Scientist: The target is a DUF1735 domain-containing protein: MKAIAKQITTWLMIIFIFTSCGRDEFKPYDTPFIRIMKKELNSVTVSEAGNLIDEYLICLSSAPLSTPLEVTYSIEVGDGLTAGVDYEFLTPGNKVVFPTGVYDMPIRVRWIANPIDITKNNTMTITLVSTNNPDVVIGMPGPDHFQRQMVITKVKAND

The starting minibinder is: MRFPEFPTRMPVDQFLYRLRNEKEIKLSKFMLKVLLKAIEEKGEEEAVKFFVEKYKKIGSSKKAEEIIKKYVKEAKEWKKKQ

Co-folded model of the target and the binder:
């Protein structure tokens, strides 16, 4: 009796047809990640003449997490900028916490009007360093870790 | 734009990161639904502008409009088959 062999062949053909459909039913995300930006940019300028509070958003792209996400960042400031004279960090320390259900957290900097010396390094770099969740990628997934850093350059005022 | 299962920008970010890292992507049903929801909410022209603006900021500005228009067309054709 050969009916079982024909049924197995028929089922294999049916399975092959379904697997060759070509599109996944639903994949809401592949890889959770964080990035830092201001209005989608990771490099911006501020005027030497400006007095303002800027926000640099750490953005989490993930399905809901079950525990708060802790993000540690570092700050590097060029020799042309002086704390208390050119800027002041309003966000304390070097860590932000994303409570469950929160997907944006700001780093707030007050920029202070003070003329720059164009011969010096007038940049601030905020770098995302680590999290307490090893599944969360730092920067956009890929070889360059895009938007792992925010660079702010203080520039001459325009006339 | 918001999806009930995903409270903020996550669906758009996941689409954009894949576009940045892949030379040609095969859109999943999820990605097609992201595009269709944008078209429903903004109209086709504004949906294209929305994704082009974001893609230029994270990827190549060269041919961004052409690439986004290709995927918007694919999503509309997929909808017609549903």
């Amino acid at each position: 009796m050969k009916a079982i062999a024909k049924q197995i062949t028929t089922w294999l053909m049916i399975i092959f047809i379904f697997t060759s459909c070509g599109r996944d039913e639903f994949k809401p995300y592949d890889t959770p990640f964080i990035r830092i930006m201001k209005k989608e940019l990771n490099s911006v300028t501020v005027s030497e003449a400006g007095n303002l509070i800027d926000e640099y958003l750490i953005c989490l792209s993930s399905a809901p997490l079950s525990t708060p996400l802790e993000v540690t960042y570092s700050i590097e400031v060029g020799d042309g900028l002086t704390a208390g004279v050119d800027y002041e960090f309003l966000t304390p320390g070097n860590k932000v916490v994303f409570p469950t259900g929160v997907y944006d957290m700001p780093i707030r900097v007050r920029w202070i009007a003070n003329p720059i010396d164009i011969t010096k390094n007038n940049t601030m770099t905020i770098t995302l360093v680590s999290t307490n969740n090893p599944d969360v990628v730092i920067g956009m997934p890929g070889p360059d870790h895009f938007q792992r850093q925010m660079v702010i350059t203080k520039v001459k005022a325009n006339d | 734009m918001r999806f009930p299962e995903f409270p903020t920008r996550m669906p758009v970010d996941q689409f954009l990161y894949r576009l940045r890292n892949e030379k040609e992507i095969k859109l999943s049903k999820f990605m097609l639904k992201v595009l269709l929801k944008a078209i429903e909410e903004k109209g086709e022209e504004e949906a294209v502008k929305f994704f082009v603006e974001k893609y230029k900021k994270i990827g190549s500005s060269k041919k961004a409009e052409e690439i986004i228009k290709k995927y918007v067309k694919e999503a509309k054709e997929w909808k017609k088959k549903q």

Every structure and effect we discuss comes from a computer prediction of the complex, not from measurement.

In the binder's first helix, Tyr17 rests against the target's Phe33 and Pro141. With Y17W, would the complex be more or less stable?

Colleague: About equally stable, by prediction, so the starting design remains our reference. Tryptophan keeps both contacts and also reaches the target's Thr31 and Met140, while binder Leu27 loses a backbone hydrogen bond to target Arg23. The site seems to accept a larger ring without rewarding it.

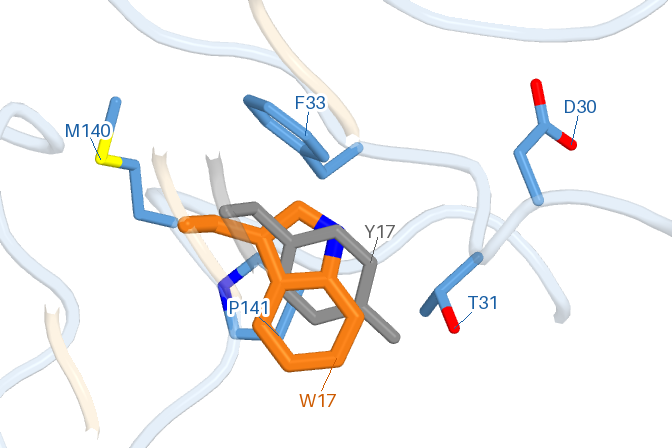
Y17W beside target Thr31, Phe33, Met140 and Pro141, with the old side chain gray, the new one orange and target residues blue. In every panel, a dashed line is a polar contact in that particular model; some don't hold up in repeat predictions, and the text doesn't count them.

Scientist: Arg18, next along that helix, has no steady target contact. How does R18E fare against the reference?

Colleague: It is predicted to fare worse, and no reliable binding arrangement emerges. The target's Asp30 lies nearby, so reversing the charge may introduce repulsion.

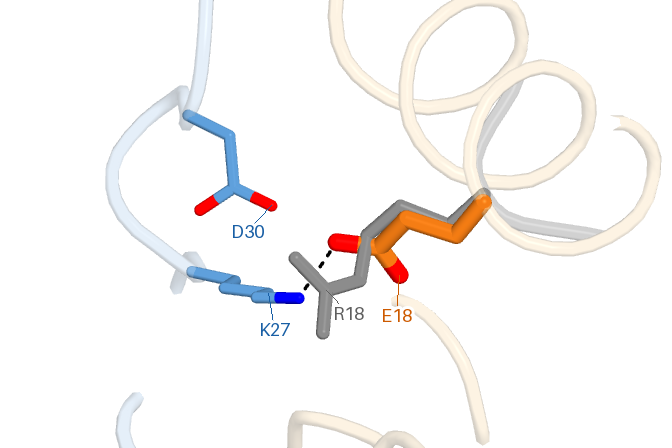
R18E near target Lys27 and Asp30.

Scientist: In the binder's second helix, Lys29 lies along target Arg23, Asp24 and Glu25, with a backbone hydrogen bond to Asp24 and a salt bridge to Glu25. Does K29G make the binder stick better?

Colleague: No, predicted binding stays roughly where it was. Glycine only grazes Asp24 and Glu25, while binder Phe6 picks up target Tyr29. The lysine's contacts apparently contribute little overall.

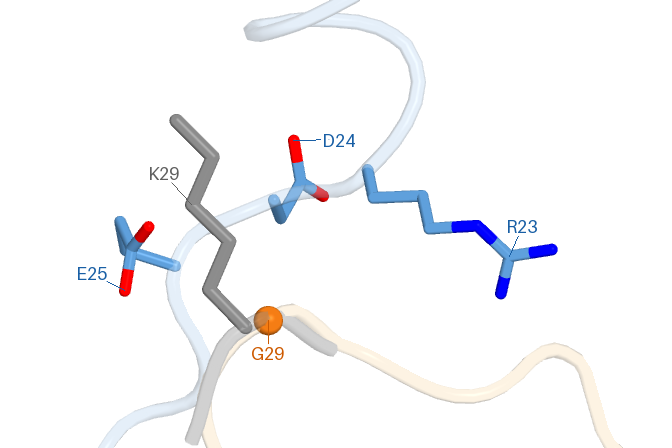
K29G beside target Arg23, Asp24 and Glu25.

Scientist: Lys57, in the binder's third helix, hydrogen-bonds to the backbone of target Lys39 and leans on Glu40 and Leu41. Is K57S expected to increase affinity?

Colleague: No real change is expected. The short serine just brushes target Glu40 and Phe146, which suggests this lysine is dispensable too.

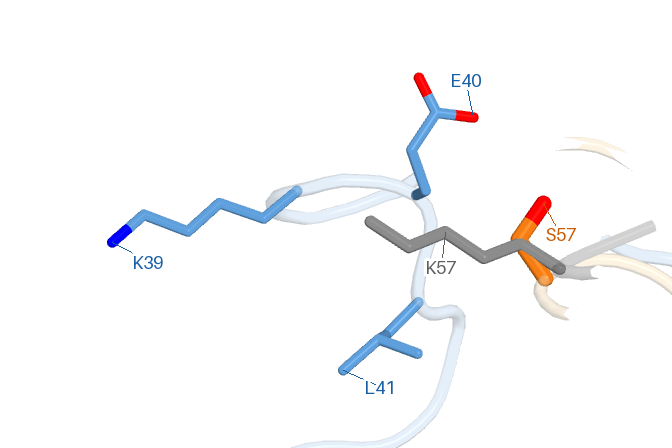
K57S near target Lys39, Glu40 and Leu41.

Scientist: Phe6, in the binder's opening loop, sits against target Phe26. Is F6R tolerated without loss of affinity?

Colleague: Yes, with predicted affinity about unchanged. Arginine finds no steady partner. Binder Pro7 and Met10 lose touch with target Tyr103 and Ser62 respectively, while binder Tyr17 gains target Thr31. The pairing of phenylalanines seems unnecessary.

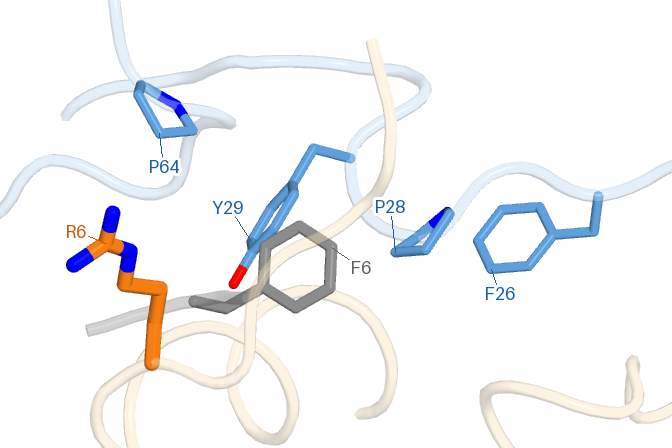
F6R near target Phe26, Pro28, Tyr29 and Pro64.

Scientist: Met10, in the binder's first helix, touches target Ser61 and Ser62. Is the binder improved by M10R?

Colleague: It appears so in the prediction, and this variant becomes the reference. The binder shifts, and its Arg10 forms a salt bridge with target Asp104 and a backbone hydrogen bond to Ser61, lying against Cys59, Leu60 and Tyr103. Binder Arg9 also gains a backbone hydrogen bond with target Ser62. A long, positive side chain probably suits this patch, despite the like charge of target Arg35 nearby.

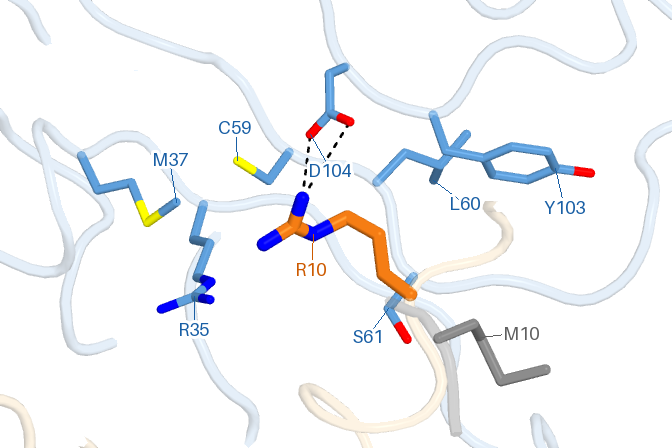
M10R among target Arg35, Cys59, Leu60, Ser61, Tyr103 and Asp104.

Scientist: In this reference, Leu32 of the binder's second helix has no lasting target contact. Would L32K make the complex more or less stable?

Colleague: About equally stable, as modelled, so it is not kept. Lysine finds no partner either, which may explain the indifference, although binder Pro11 and Ser28 now meet target Tyr29 and Phe26 respectively.

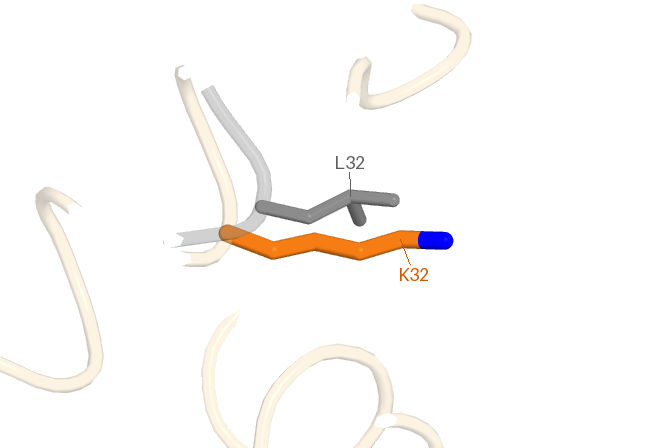
L32K, with no target residue close enough to draw.

Scientist: Ser60, in a binder loop, also lacks a steady target contact. How does S60L compare with the reference?

Colleague: It fares far worse in the prediction, and the binder cannot be placed with confidence. Contacts do not explain this; perhaps the loop needs a small or polar residue to hold its shape.

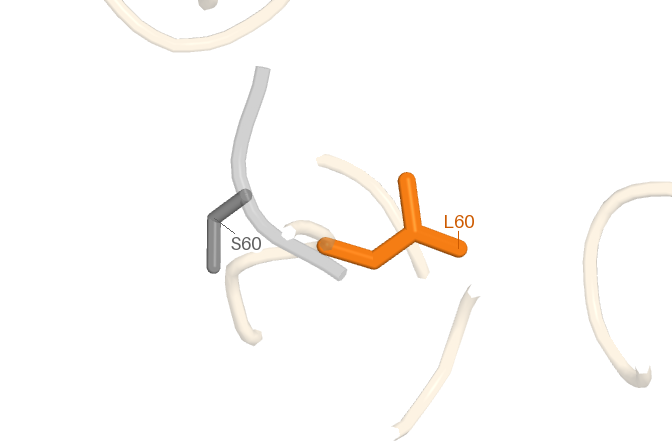
S60L laid onto the reference's pose, with no target residue close enough to draw.

Scientist: Arg20, in the binder's first helix, forms a salt bridge with target Asp144 and rests on Phe146. Does R20Y make the binder stick better?

Colleague: No, it makes predicted binding far worse. Tyrosine still meets Phe146, but the salt bridge disappears, as does the backbone bond between binder Arg9 and target Ser62. A neutral ring apparently cannot replace the charge pairing.

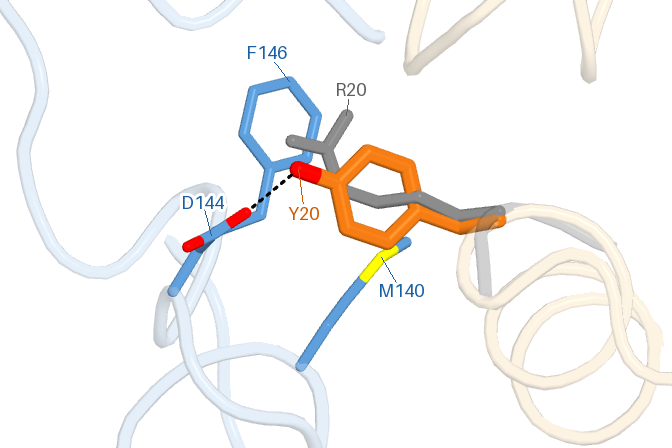
R20Y beside target Met140, Asp144 and Phe146.

Scientist: On the same helix, Gln14 touches target Tyr29 and hydrogen-bonds to Ser61 and the Thr31 backbone. Is Q14W expected to increase affinity?

Colleague: No, a large decrease is expected, with no dependable bound arrangement. Glutamine's slim amide can both donate and accept hydrogen bonds; tryptophan is probably too bulky and unable to link those two target segments.

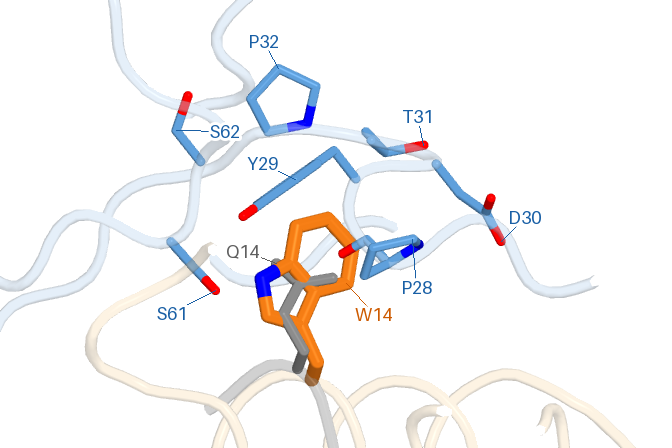
Q14W among target Tyr29, Thr31, Ser61 and Ser62.

Scientist: Binder Tyr17 now hydrogen-bonds to target Thr31 and lies against Phe33, Met140 and Pro141. Binder Asn21, on the same helix, bonds to the Pro141 backbone, and second-helix Phe30 touches target Pro28 and Tyr29. Is Y17F+N21D+F30A tolerated without loss of affinity?

Colleague: No, predicted affinity falls sharply, and the binder's placement becomes uncertain. The mutations remove a hydroxyl, an amide donor and an aromatic ring. Any of these could matter, and their effects cannot be separated here.

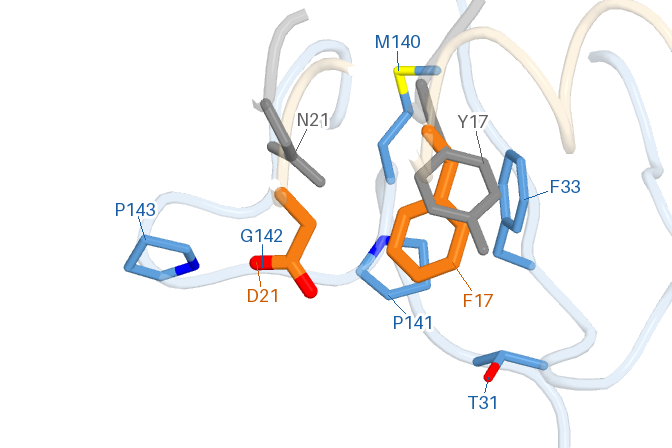
Y17F and N21D near target Thr31, Phe33, Met140 and Pro141.

Scientist: Take binder Tyr17 alone, with its bond to target Thr31 and its ring against Phe33, Met140 and Pro141. Is the binder improved by Y17S?

Colleague: It appears not; computed binding worsens greatly, with no convincing fit. Since tryptophan is tolerated in the starting design, serine is probably too small to cover this hydrophobic patch.

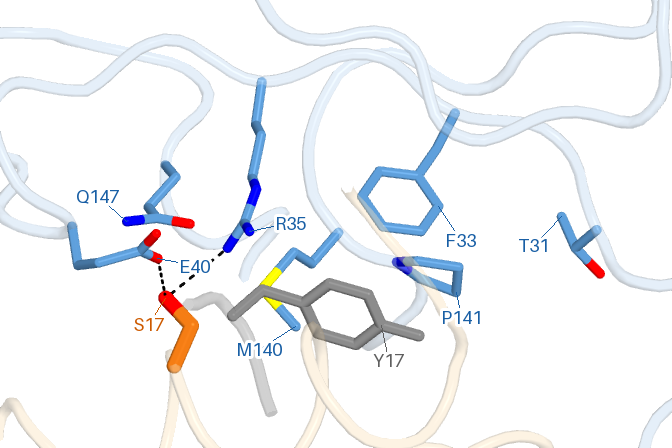
Y17S near target Thr31, Phe33, Met140 and Pro141.

Scientist: Pro11, in the binder's first helix, grazes target Tyr29, while Met31 in its second helix and Val52 in its third make no steady target contact. With P11L+M31W+V52A, would the complex be more or less stable?

Colleague: Far more stable, by prediction, so these mutations join M10R in the reference. Binder Trp31 settles against target Pro28, Leu11 only brushes Pro28 and Tyr29, and Ala52 has no steady partner. Binder Arg9 trades target Ser62 and Tyr103 for Cys59 and a salt bridge with Asp104. Aromatic rings often pair well with proline, so Trp31 may help, but no mutation can be credited individually.

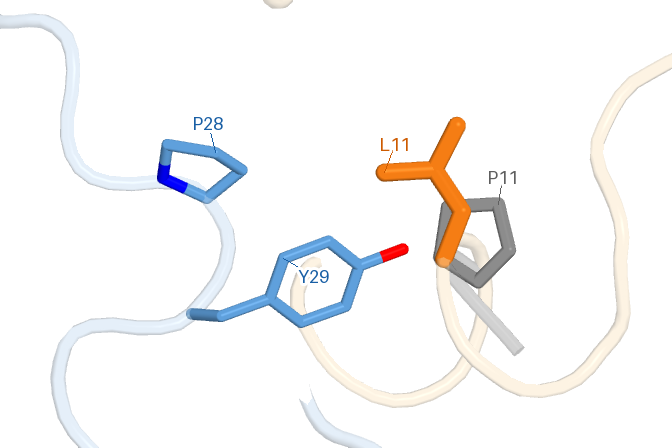
P11L beside target Pro28 and Tyr29.

Scientist: Binder Tyr17 retains those same partners, Lys29 now only skims target Asp24, and third-helix Ile58 rests on target Met140 and Phe146. How does Y17L+K29R+I58V fare?

Colleague: It is predicted to fare far worse than the reference. Leu17 and Val58 touch the same target residues as before, but the hydrogen bond to Thr31 is gone, and Arg29 has no steady contact. Smaller side chains may fill the hydrophobic surface less snugly, though no single cause is isolated.

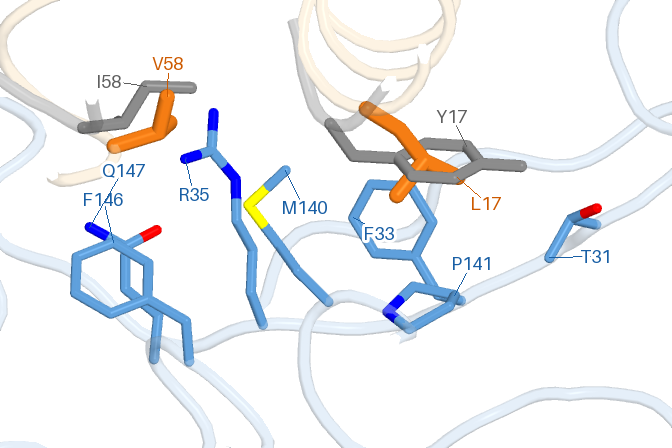
Y17L and I58V near target Thr31, Phe33, Met140, Pro141 and Phe146.

Scientist: Ser28, in a binder loop, lightly touches target Asp24, while binder Tyr17 and Ile58 cover the patch around target Met140. Does Y17L+S28Y+I58N make the binder stick better?

Colleague: No, modelled binding is far worse, with no trustworthy placement. Losing the ring at 17 and making 58 polar could both weaken hydrophobic packing, and added bulk at 28 might also interfere.

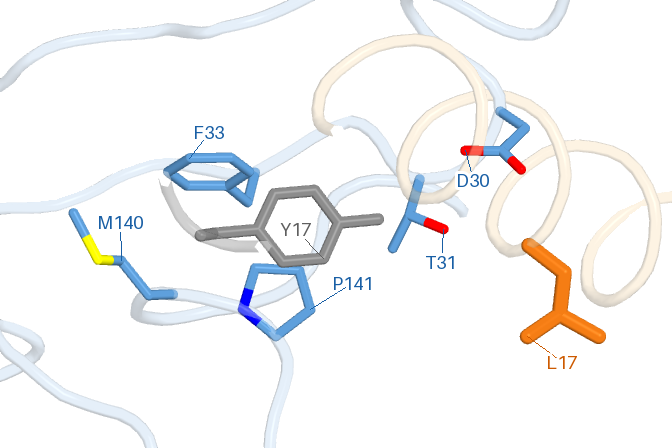
Y17L laid onto the reference's pose, near target Thr31, Phe33, Met140 and Pro141.

Scientist: Which design comes out best overall?

Colleague: M10R+P11L+M31W+V52A, predicted to bind far better than the start, with a confidently modelled interface: MRFPEFPTRRLVDQFLYRLRNEKEIKLSKFWLKVLLKAIEEKGEEEAVKFFAEKYKKIGSSKKAEEIIKKYVKEAKEWKKKQ

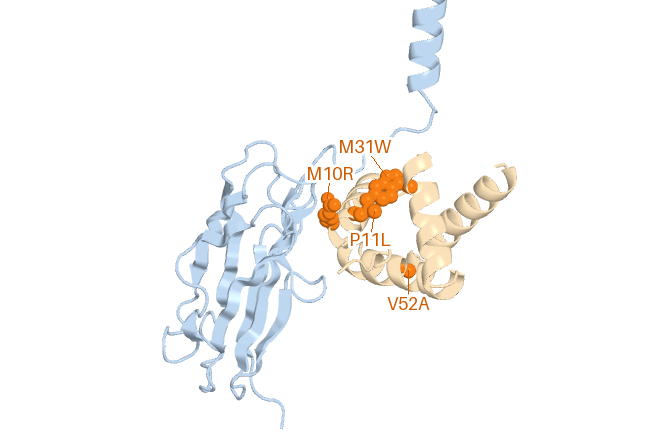
The final complex, with the target pale blue, the binder pale orange and side chains that differ from the start as orange spheres.

Scientist: What does this target want from a binder?

Colleague: The predictions favor a first helix that matches the target's charges: binder Arg9 with Asp104, Asp13 with Arg35, Arg18 with Asp30, and Arg20 with Asp144. They favor arginine at 10 too, which in the final design hydrogen-bonds to target Ser61 and Ser62 rather than pairing with Asp104. The amides of binder Gln14 and Asn21 bond to the target's backbone. A large aromatic at binder position 17, alongside Ile58, covers the target's Phe33, Met140, Pro141 and Phe146, while binder Phe30 and Trp31 meet target Pro28.

Binder positions 6, 29, 32 and 57 each tolerate the single mutation tried. The predictions argue against a negative charge at 18, a neutral ring at 20, bulk at 14 or 60, and a small side chain at 17.